# An antibody Fv against a gammaproteobacterial GTP-binding protein

The starting design was an antibody Fv set against a largely helical surface of a GTP-binding protein from Gammaproteobacteria. All structures and binding effects described here were computed, not measured.

Target: MSLPPHDFPHLVHELPEFRERIRVLQAEDAHFARLYERYLDVSRELHGLGQDGEPLTGQAAVLASRRVHLKGVLYEMLRGD

Starting design: VH: EVQLVESGGGLVQPGGSLRLSCAASGFTISNYWMSWVRQAPGKGLEWVATIEPDGGNTYYLDSVKGRFTISRDSSKNTLYLQMNSLRAEDTAVYYCAPFPGSPKGYWGQGTLVTVSS VL: DIQMTQSPSSLSASVGDRVTITCKASQNIFEELAWYQQKPGKAPKTLIYLAEFLQTGVPSRFSGSGSGTDFTLTISSLQPEDFATYFCLQYLLPPYTFGQGTKVEIK

Folding the sequences together gives this model.
């Protein structure tokens, strides 16, 4: 138990090296801000369905797929695009 | 400066095999979801296979599952499609394509596979 | 499997026209929709991802909207280079599926 259980709600926890850039883009880039808000909403909903180890099915699989796709786009914007 | 170049297409008999290659330049292919998409002559686009980054999963169209294998070689920055037990309905131009949301939106030019008796 | 139906199958338009193409999913795909452009004899290229976000290098006259099952690609002022076939793709879960395409022709 070396990692906090907050990984689902915050991109900052997954990409801590981008903490300041996330803050800047969220404030200054409307596309980033909308996309980040969706990512947070999906992550929160996935977390609320329960967690811990079982294969994702149904609604959880859909949310996980969406979360991964949103995170990928956010990551590319953070890397310097 | 991003380029995807497909090769390995050709004429093959039913039951034969081909390996398609997609050489990438201007980006590191193993960092992205990558797909093969095909287009039969005069027809629309059909998704064939997708590979996730970094040892992730692979996904296939049901009609090619068990016959086709998507893979990559990071040292050569190259995506592959091994196609076995080819059928006439596999005849198409095969494109190497980044997944939606990739920073580069250009596909390769495609390589033609013709399966004919 | 998720079916994608595009409308219209083809249309004729003049330079400067506003063009609207729709794509309907057989079930909720949320925002997991991309749009592609393909010119004759050429490979497709990505225009829009996540229903509404413009791919880098795509002109701002292209826009996407919608969520759930109903999606729209709009070209605000058609240019000569925009005569092409347009496809939508759902990529929520495999098998990923394309619409049948919409051909935009010169009037």
């Amino acid at each position: 138990m070396s990692l906090p259980p907050h990984d689902f709600p915050h991109l900052v926890h997954e990409l801590p090296e981008f903490r300041e850039r996330i803050r800047v883009l969220q404030a200054e880039d409307a596309h980033f801000a909308r996309l980040y808000e969706r990512y947070l909403d999906v992550s929160r909903e996935l977390h609320g369905l329960g967690q811990d180890g079982e294969p994702l099915t149904g609604q959880a699989a859909v949310l996980a797929s969406r979360r991964v796709h949103l995170k990928g786009v956010l990551y590319e914007m953070l890397r310097g695009d | 400066e991003v380029q995807l170049v497909e090769s390995g297409g050709g004429l093959v008999q039913p039951g034969g095999s081909l390996r398609l290659s997609c050489a990438a330049s201007g980006f590191t292919i193993s960092n992205y979801w990558m797909s093969w998409v095909r287009q039969a002559p005069g027809k629309g686009l059909e998704w064939v296979a997708t590979i996730e980054p970094d040892g992730g999963n692979t996904y296939y169209l049901d009609s090619v599952k068990g016959r086709f294998t998507i893979s990559r070689d990071s040292s050569k920055n190259t995506l592959y499609l091994q196609m076995n037990s080819l059928r006439a309905e596999d005849t198409a131009v095969y494109y190497c394509a980044p997944f939606p949301g990739s920073p580069k939106g250009y596909w390769g030019q495609g390589t033609l596979v013709t399966v004919s008796s | 499997d998720i079916q994608m139906t595009q409308s219209p199958s083809s249309l004729s338009a003049s330079v400067g026209d506003r063009v609207t193409i729709t794509c309907k999913a057989s079930q909720n795909i949320f925002e997991e929709l991309a749009w592609y452009q393909q010119k004759p004899g050429k490979a497709p290229k990505t225009l829009i991802y996540l229903a509404e976000f413009l791919q880098t290098g795509v002109p701002s006259r292209f826009s996407g909207s919608g969520s759930g099952t109903d999606f729209t690609l709009t070209i605000s002022s058609l240019q000569p280079e925009d005569f092409a076939t347009y496809f939508c793709l759902q990529y929520l879960l495999p098998p990923y599926t394309f619409g049948q395409g919409t051909k935009v022709e010169i009037k």

Numbering is sequential along each chain. Binder residues are marked VH or VL, and unmarked residues belong to the target.

VH Phe99, VL Glu32 and VL Tyr91 gathered around the target's His69. VL Glu31 formed a salt bridge with Arg66, as did VL Glu52 with Arg34 and Arg38. VL Phe30 lay against Val62 and Arg66, VL Tyr49 against Val73, and VH Trp33 against Val68.

## VH Asn31Asp and Tyr32Thr

Aspartate in place of VH Asn31 was examined with threonine in place of VH Tyr32. Predicted binding was enhanced. The asparagine had lacked a steady partner, whereas the aspartate formed a salt bridge with Arg79. This perhaps outweighed losing the tyrosine's packing and hydrogen bond with Glu76. The mutant became the parent sequence.

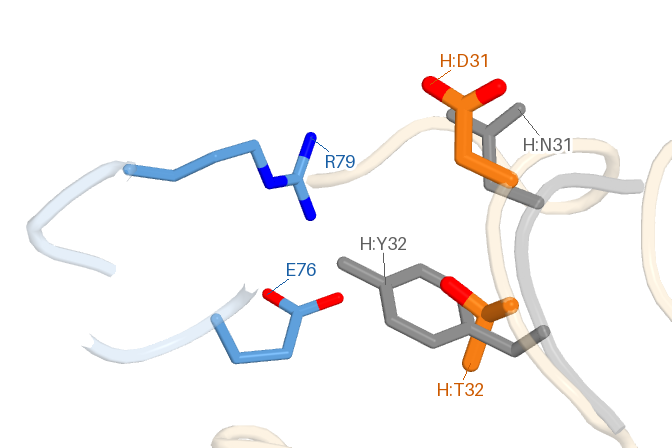
VH Asn31Asp and Tyr32Thr near Glu76 and Arg79, with old side chains gray, new ones orange and target residues blue. Only one of the repeated predictions is pictured each time, with dashes for its possible hydrogen bonds; the discussion ignores those that don't recur across predictions.

## VH Pro103Asn, VL Leu50Phe

Asparagine in place of VH Pro103 and phenylalanine in place of VL Leu50 were evaluated, and the prediction was neutral. A backbone hydrogen bond to Glu76 replaced the proline's packing. Where leucine had only grazed the target, phenylalanine rested on Leu35, His69, Leu70 and Val73. The contacts did not explain the lack of gain, and the parent sequence stood.

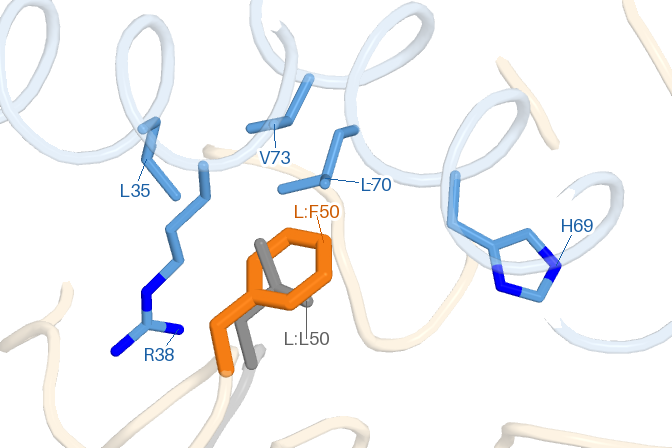
VL Leu50Phe with Leu35, Arg38, His69, Leu70 and Val73.

## VH Lys104Arg, VL Glu31Asp and Leu50Phe

Arginine in place of VH Lys104, aspartate in place of VL Glu31 and phenylalanine in place of VL Leu50 boosted predicted binding. Lysine had merely brushed Asp81; arginine paired with both Glu76 and Asp81, despite the nearby positive Arg79. The aspartate kept the Arg66 salt bridge and added Arg38, while phenylalanine again covered the largely hydrophobic patch. All three mutations were carried forward.

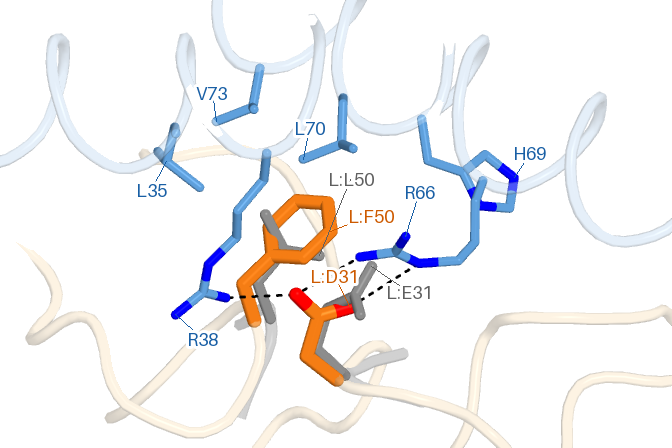
VL Leu50Phe and Glu31Asp with Leu35, Arg38, Arg66, His69, Leu70 and Val73.

## VH Asp31Trp, VL Phe30Arg and Tyr91Met

With tryptophan in place of VH Asp31, arginine in place of VL Phe30 and methionine in place of VL Tyr91, predicted affinity fell sharply. Tryptophan still touched Tyr75 but forfeited the Arg79 salt bridge. Arginine reached Glu45, yet set a positive charge beside Arg66, where the ring had packed. Methionine traded a backbone hydrogen bond to His69 for packing.

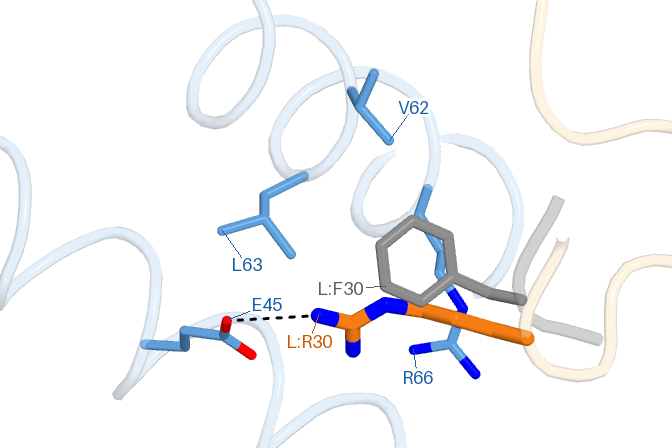
VL Phe30Arg with Glu45, Val62, Leu63 and Arg66.

## VH Gly101Glu, VL Asp31His

The prediction for glutamate in place of VH Gly101 and histidine in place of VL Asp31 was a large loss. No reliable pose emerged. Possibly glutamate crowded Val73, which glycine had skimmed, or histidine could not replace the salt bridges to Arg38 and Arg66.

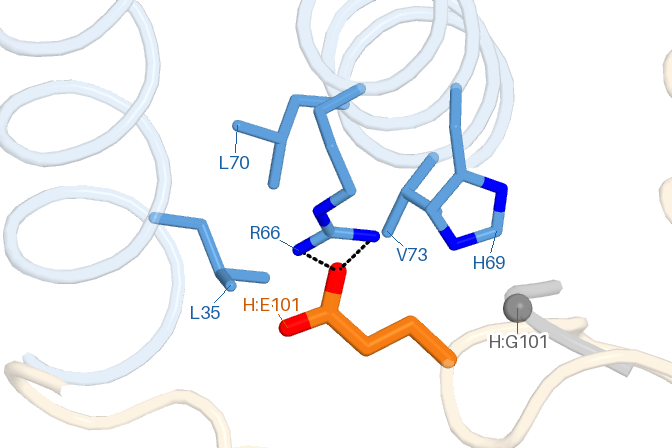
VH Gly101Glu with Leu35, Arg66, His69, Leu70 and Val73.

## VH Phe99Gly and Arg104Lys, VL Phe50Leu

Carrying glycine in place of VH Phe99, lysine in place of VH Arg104 and leucine in place of VL Phe50, the mutant was expected to bind far more weakly. Both rings had leaned on His69; glycine offered no steady contact and leucine only glancing ones. Lysine exchanged the arginine's salt bridges for a hydrogen bond to the Asp81 backbone. Lost aromatic packing was a plausible cause.

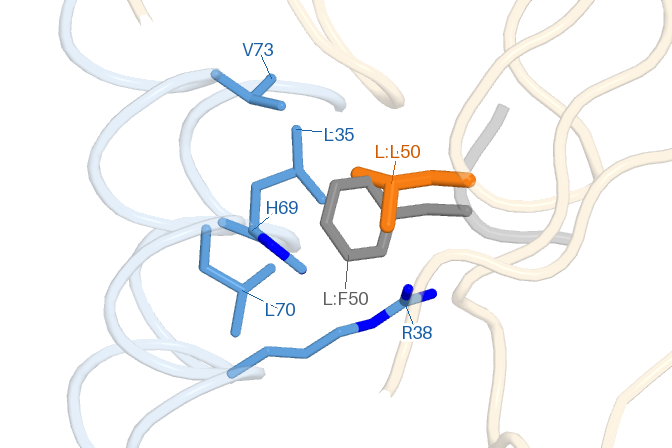
VL Phe50Leu with Leu35, Arg38, His69, Leu70 and Val73.

## VL Phe30Trp, Tyr49Arg and Leu93Tyr

This mutant combined tryptophan in place of VL Phe30, arginine in place of VL Tyr49 and tyrosine in place of VL Leu93. Modelled binding was diminished. The new rings kept their predecessors' partners, but arginine scarcely reached Val73, and VL Phe50 slipped off His69. A charged side chain may have suited the nonpolar valine poorly.

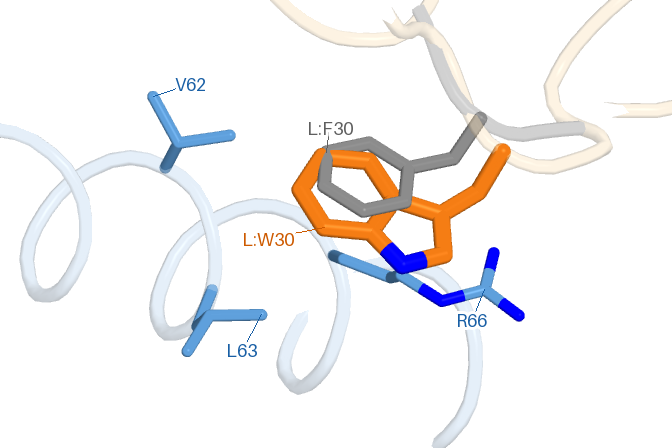
VL Phe30Trp with Val62, Leu63 and Arg66.

## VL Tyr49Met, Glu52Gln and Leu92Ile

Methionine in place of VL Tyr49, glutamine in place of VL Glu52 and isoleucine in place of VL Leu92 drew a strongly unfavorable prediction. The complex could not be modelled with confidence. Neutralizing the partner of Arg34 and Arg38 was one possible reason.

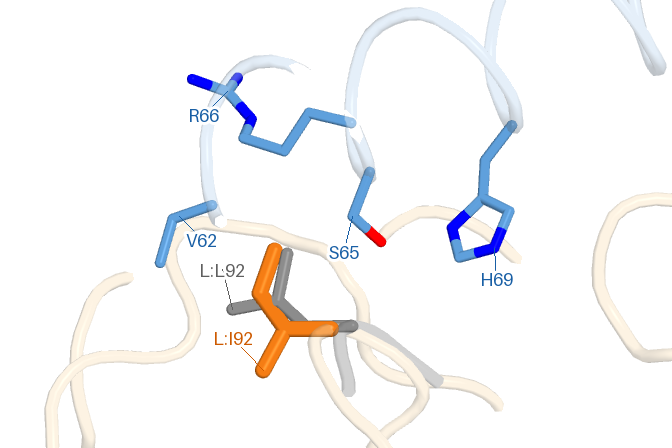
VL Leu92Ile with Val62, Ser65, Arg66 and His69.

## VL Tyr49Phe and Tyr96Phe

Phenylalanine in place of both VL Tyr49 and VL Tyr96 left predicted binding essentially as it was. The first ring still covered Val73, and the second lost only a faint touch on His69, so both hydroxyls appeared dispensable. Neither mutation was kept.

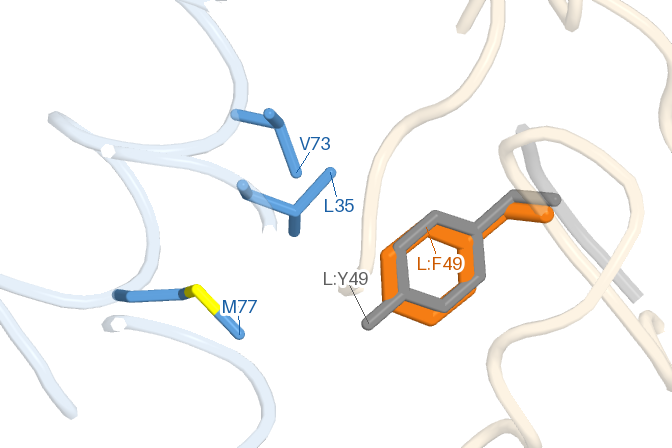
VL Tyr49Phe with Leu35, Val73 and Met77.

## VH Thr28Gly and Pro103Tyr, VL Glu52Asp

With glycine in place of VH Thr28, tyrosine in place of VH Pro103 and aspartate in place of VL Glu52, predicted affinity stayed about the same. The shorter acid still bridged Arg34 and Arg38, and tyrosine extended the packing from Glu76 to Val73 and Met77. Lost hydrogen bonds to Arg79 and the withdrawal of VH Phe99 from His69 may have offset this. The parent sequence was retained.

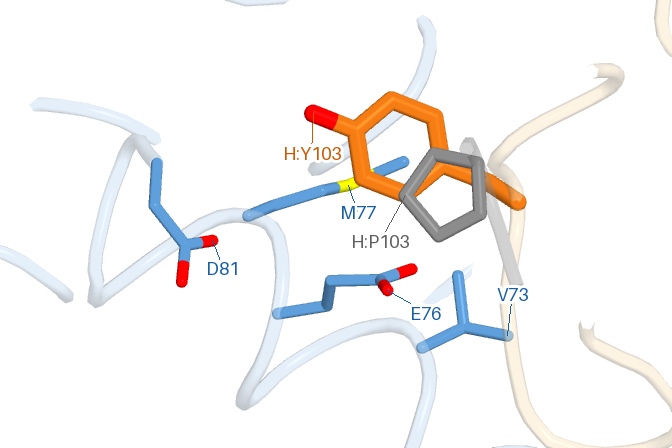
VH Pro103Tyr with Val73, Glu76, Met77 and Asp81.

## VH Pro103Asn, VL Tyr91Phe

The computed result for asparagine in place of VH Pro103 and phenylalanine in place of VL Tyr91 was a gain. Phenylalanine preserved the backbone hydrogen bond to His69. Asparagine, which has the backbone NH that proline lacks, made a backbone hydrogen bond to Glu76. VH Ser102 also bonded to Glu76, and VL Glu32 gained a salt bridge with Arg66. Neither mutation could be credited alone, and both entered the parent sequence.

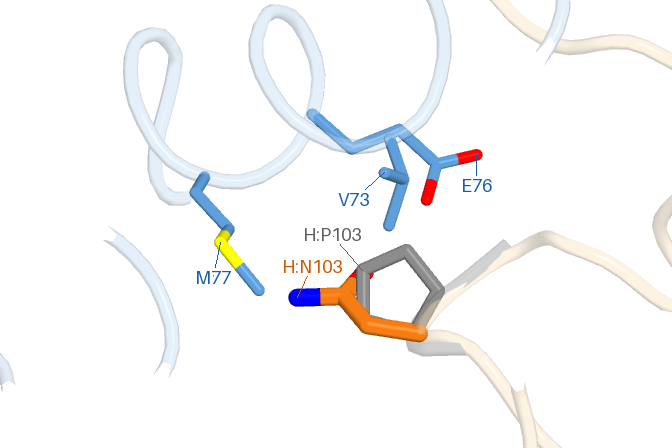
VH Pro103Asn with Val73, Glu76 and Met77.

## VH Phe99Tyr and Ser102Asp

Carrying tyrosine in place of VH Phe99 and aspartate in place of VH Ser102, the mutant was predicted to be a weaker binder. The ring stayed on His69, but aspartate replaced a hydrogen bond to Glu76 with a like charge. Repulsion may explain why VH Asn103 lost its bond there too.

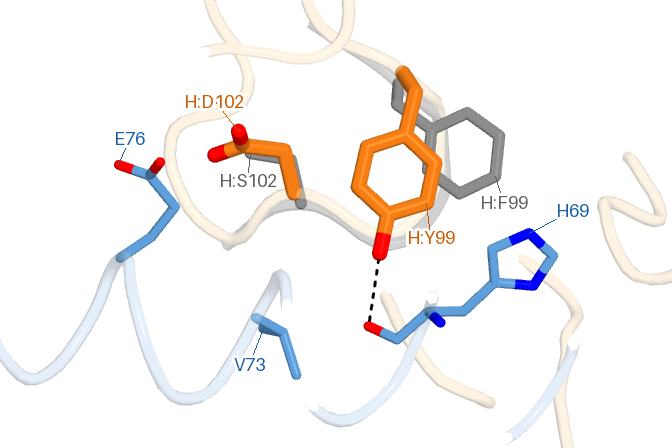
VH Phe99Tyr and Ser102Asp with His69, Val73 and Glu76.

## VL Tyr49Lys and Leu92Ile

Lysine in place of VL Tyr49 was examined with isoleucine in place of VL Leu92. Computed binding was diminished. Isoleucine added contacts with Ser65 and Arg66, but lysine abandoned Val73 and Met77, again suggesting that this nonpolar spot disfavored charge.

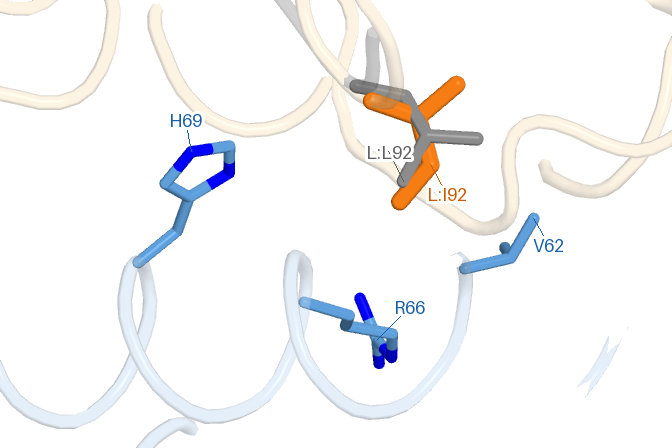
VL Leu92Ile with Val62, Arg66 and His69.

## VH Arg104Lys, VL Asp31Glu

Lysine in place of VH Arg104 and glutamate in place of VL Asp31 were evaluated, and the prediction was neutral. Their salt bridges to Asp81 and Arg38 disappeared, although glutamate still paired with Arg66. This hinted that VL Phe50 had mattered most when the three arrived together, though the background had since changed. The reversions were not adopted.

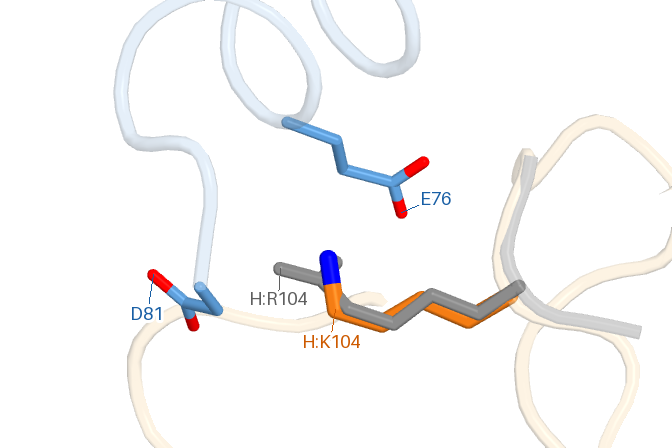
VH Arg104Lys with Glu76 and Asp81.

## VH Arg104Tyr, VL Asp31Trp and Phe53Trp

Tyrosine in place of VH Arg104, with tryptophan in place of both VL Asp31 and VL Phe53, greatly reduced predicted binding. The mutant's placement was uncertain. Lost salt bridges could have contributed, as could extra bulk where phenylalanine had fitted against His31, Arg34, Leu35 and Arg38.

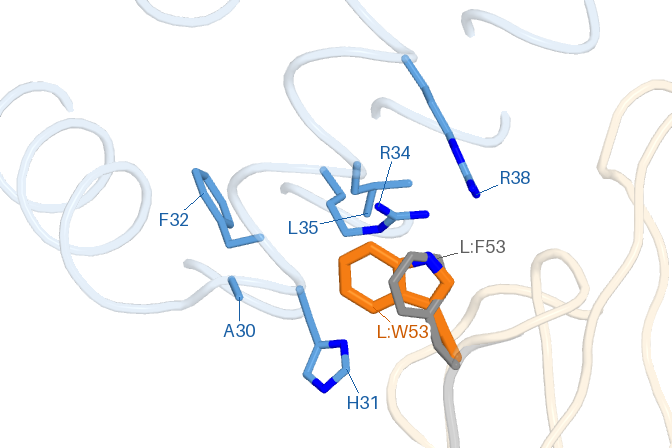
VL Phe53Trp with the target's His31, Phe32, Arg34, Leu35 and Arg38.

## VH Gly26Ser, VL Phe30Arg

With serine in place of VH Gly26 and arginine in place of VL Phe30, predicted affinity dropped steeply. Neither glycine nor serine steadily touched the target, making arginine the likelier cause. Despite reaching Glu45, it gave up Leu63 and again brought positive charge to Arg66.

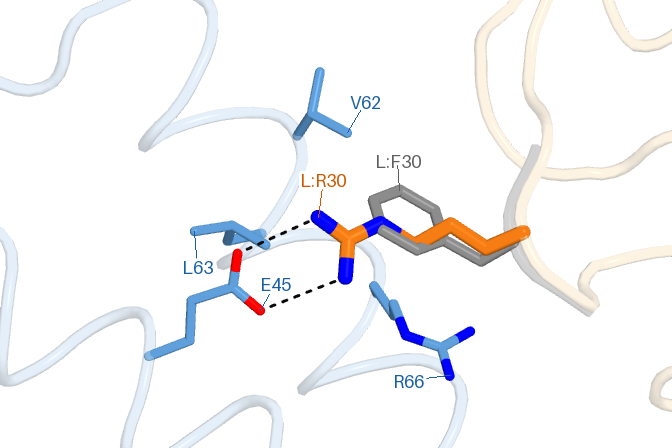
VL Phe30Arg with Glu45, Val62, Leu63 and Arg66.

## What the predictions favored

The best design carried VH Asp31, Thr32, Asn103 and Arg104 with VL Asp31, Phe50 and Phe91. Its interface was confidently modelled, and its predicted binding far surpassed that of the starting design.

Final design: VH: EVQLVESGGGLVQPGGSLRLSCAASGFTISDTWMSWVRQAPGKGLEWVATIEPDGGNTYYLDSVKGRFTISRDSSKNTLYLQMNSLRAEDTAVYYCAPFPGSNRGYWGQGTLVTVSS VL: DIQMTQSPSSLSASVGDRVTITCKASQNIFDELAWYQQKPGKAPKTLIYFAEFLQTGVPSRFSGSGSGTDFTLTISSLQPEDFATYFCLQFLLPPYTFGQGTKVEIK

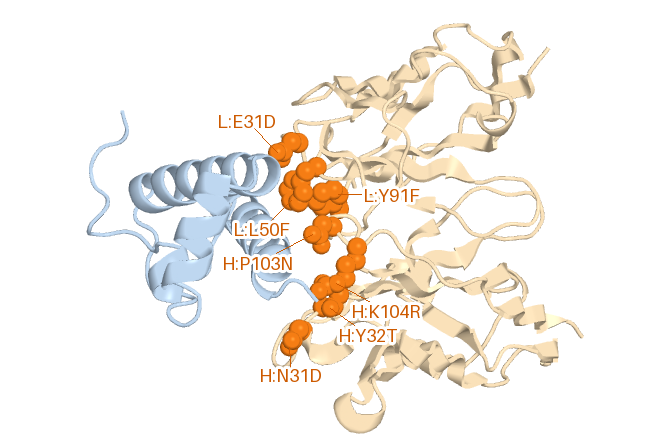
The final complex, with the target pale blue, the binder pale orange and side chains that differ from the start as orange spheres.

The predictions favored an aromatic center, with VH Phe99 and VL Phe50 against His69 and tyrosine or phenylalanine at VL 49 over Val73, flanked by VL Phe30 and VL Phe53. Around it, they favored acids at VH 31, VL 31, VL 32 and VL 52 facing the target's arginines, neutral hydrogen-bonding residues at VH 102 and VH 103 beside Glu76, and arginine or lysine at VH 104 near Asp81.

Because mutations came in groups, the features to avoid were inferred: positive charge at VL 30 or VL 49, acids at VH 101 or VH 102, removal of the central rings, and neutral or bulky replacements for the salt-bridging acids.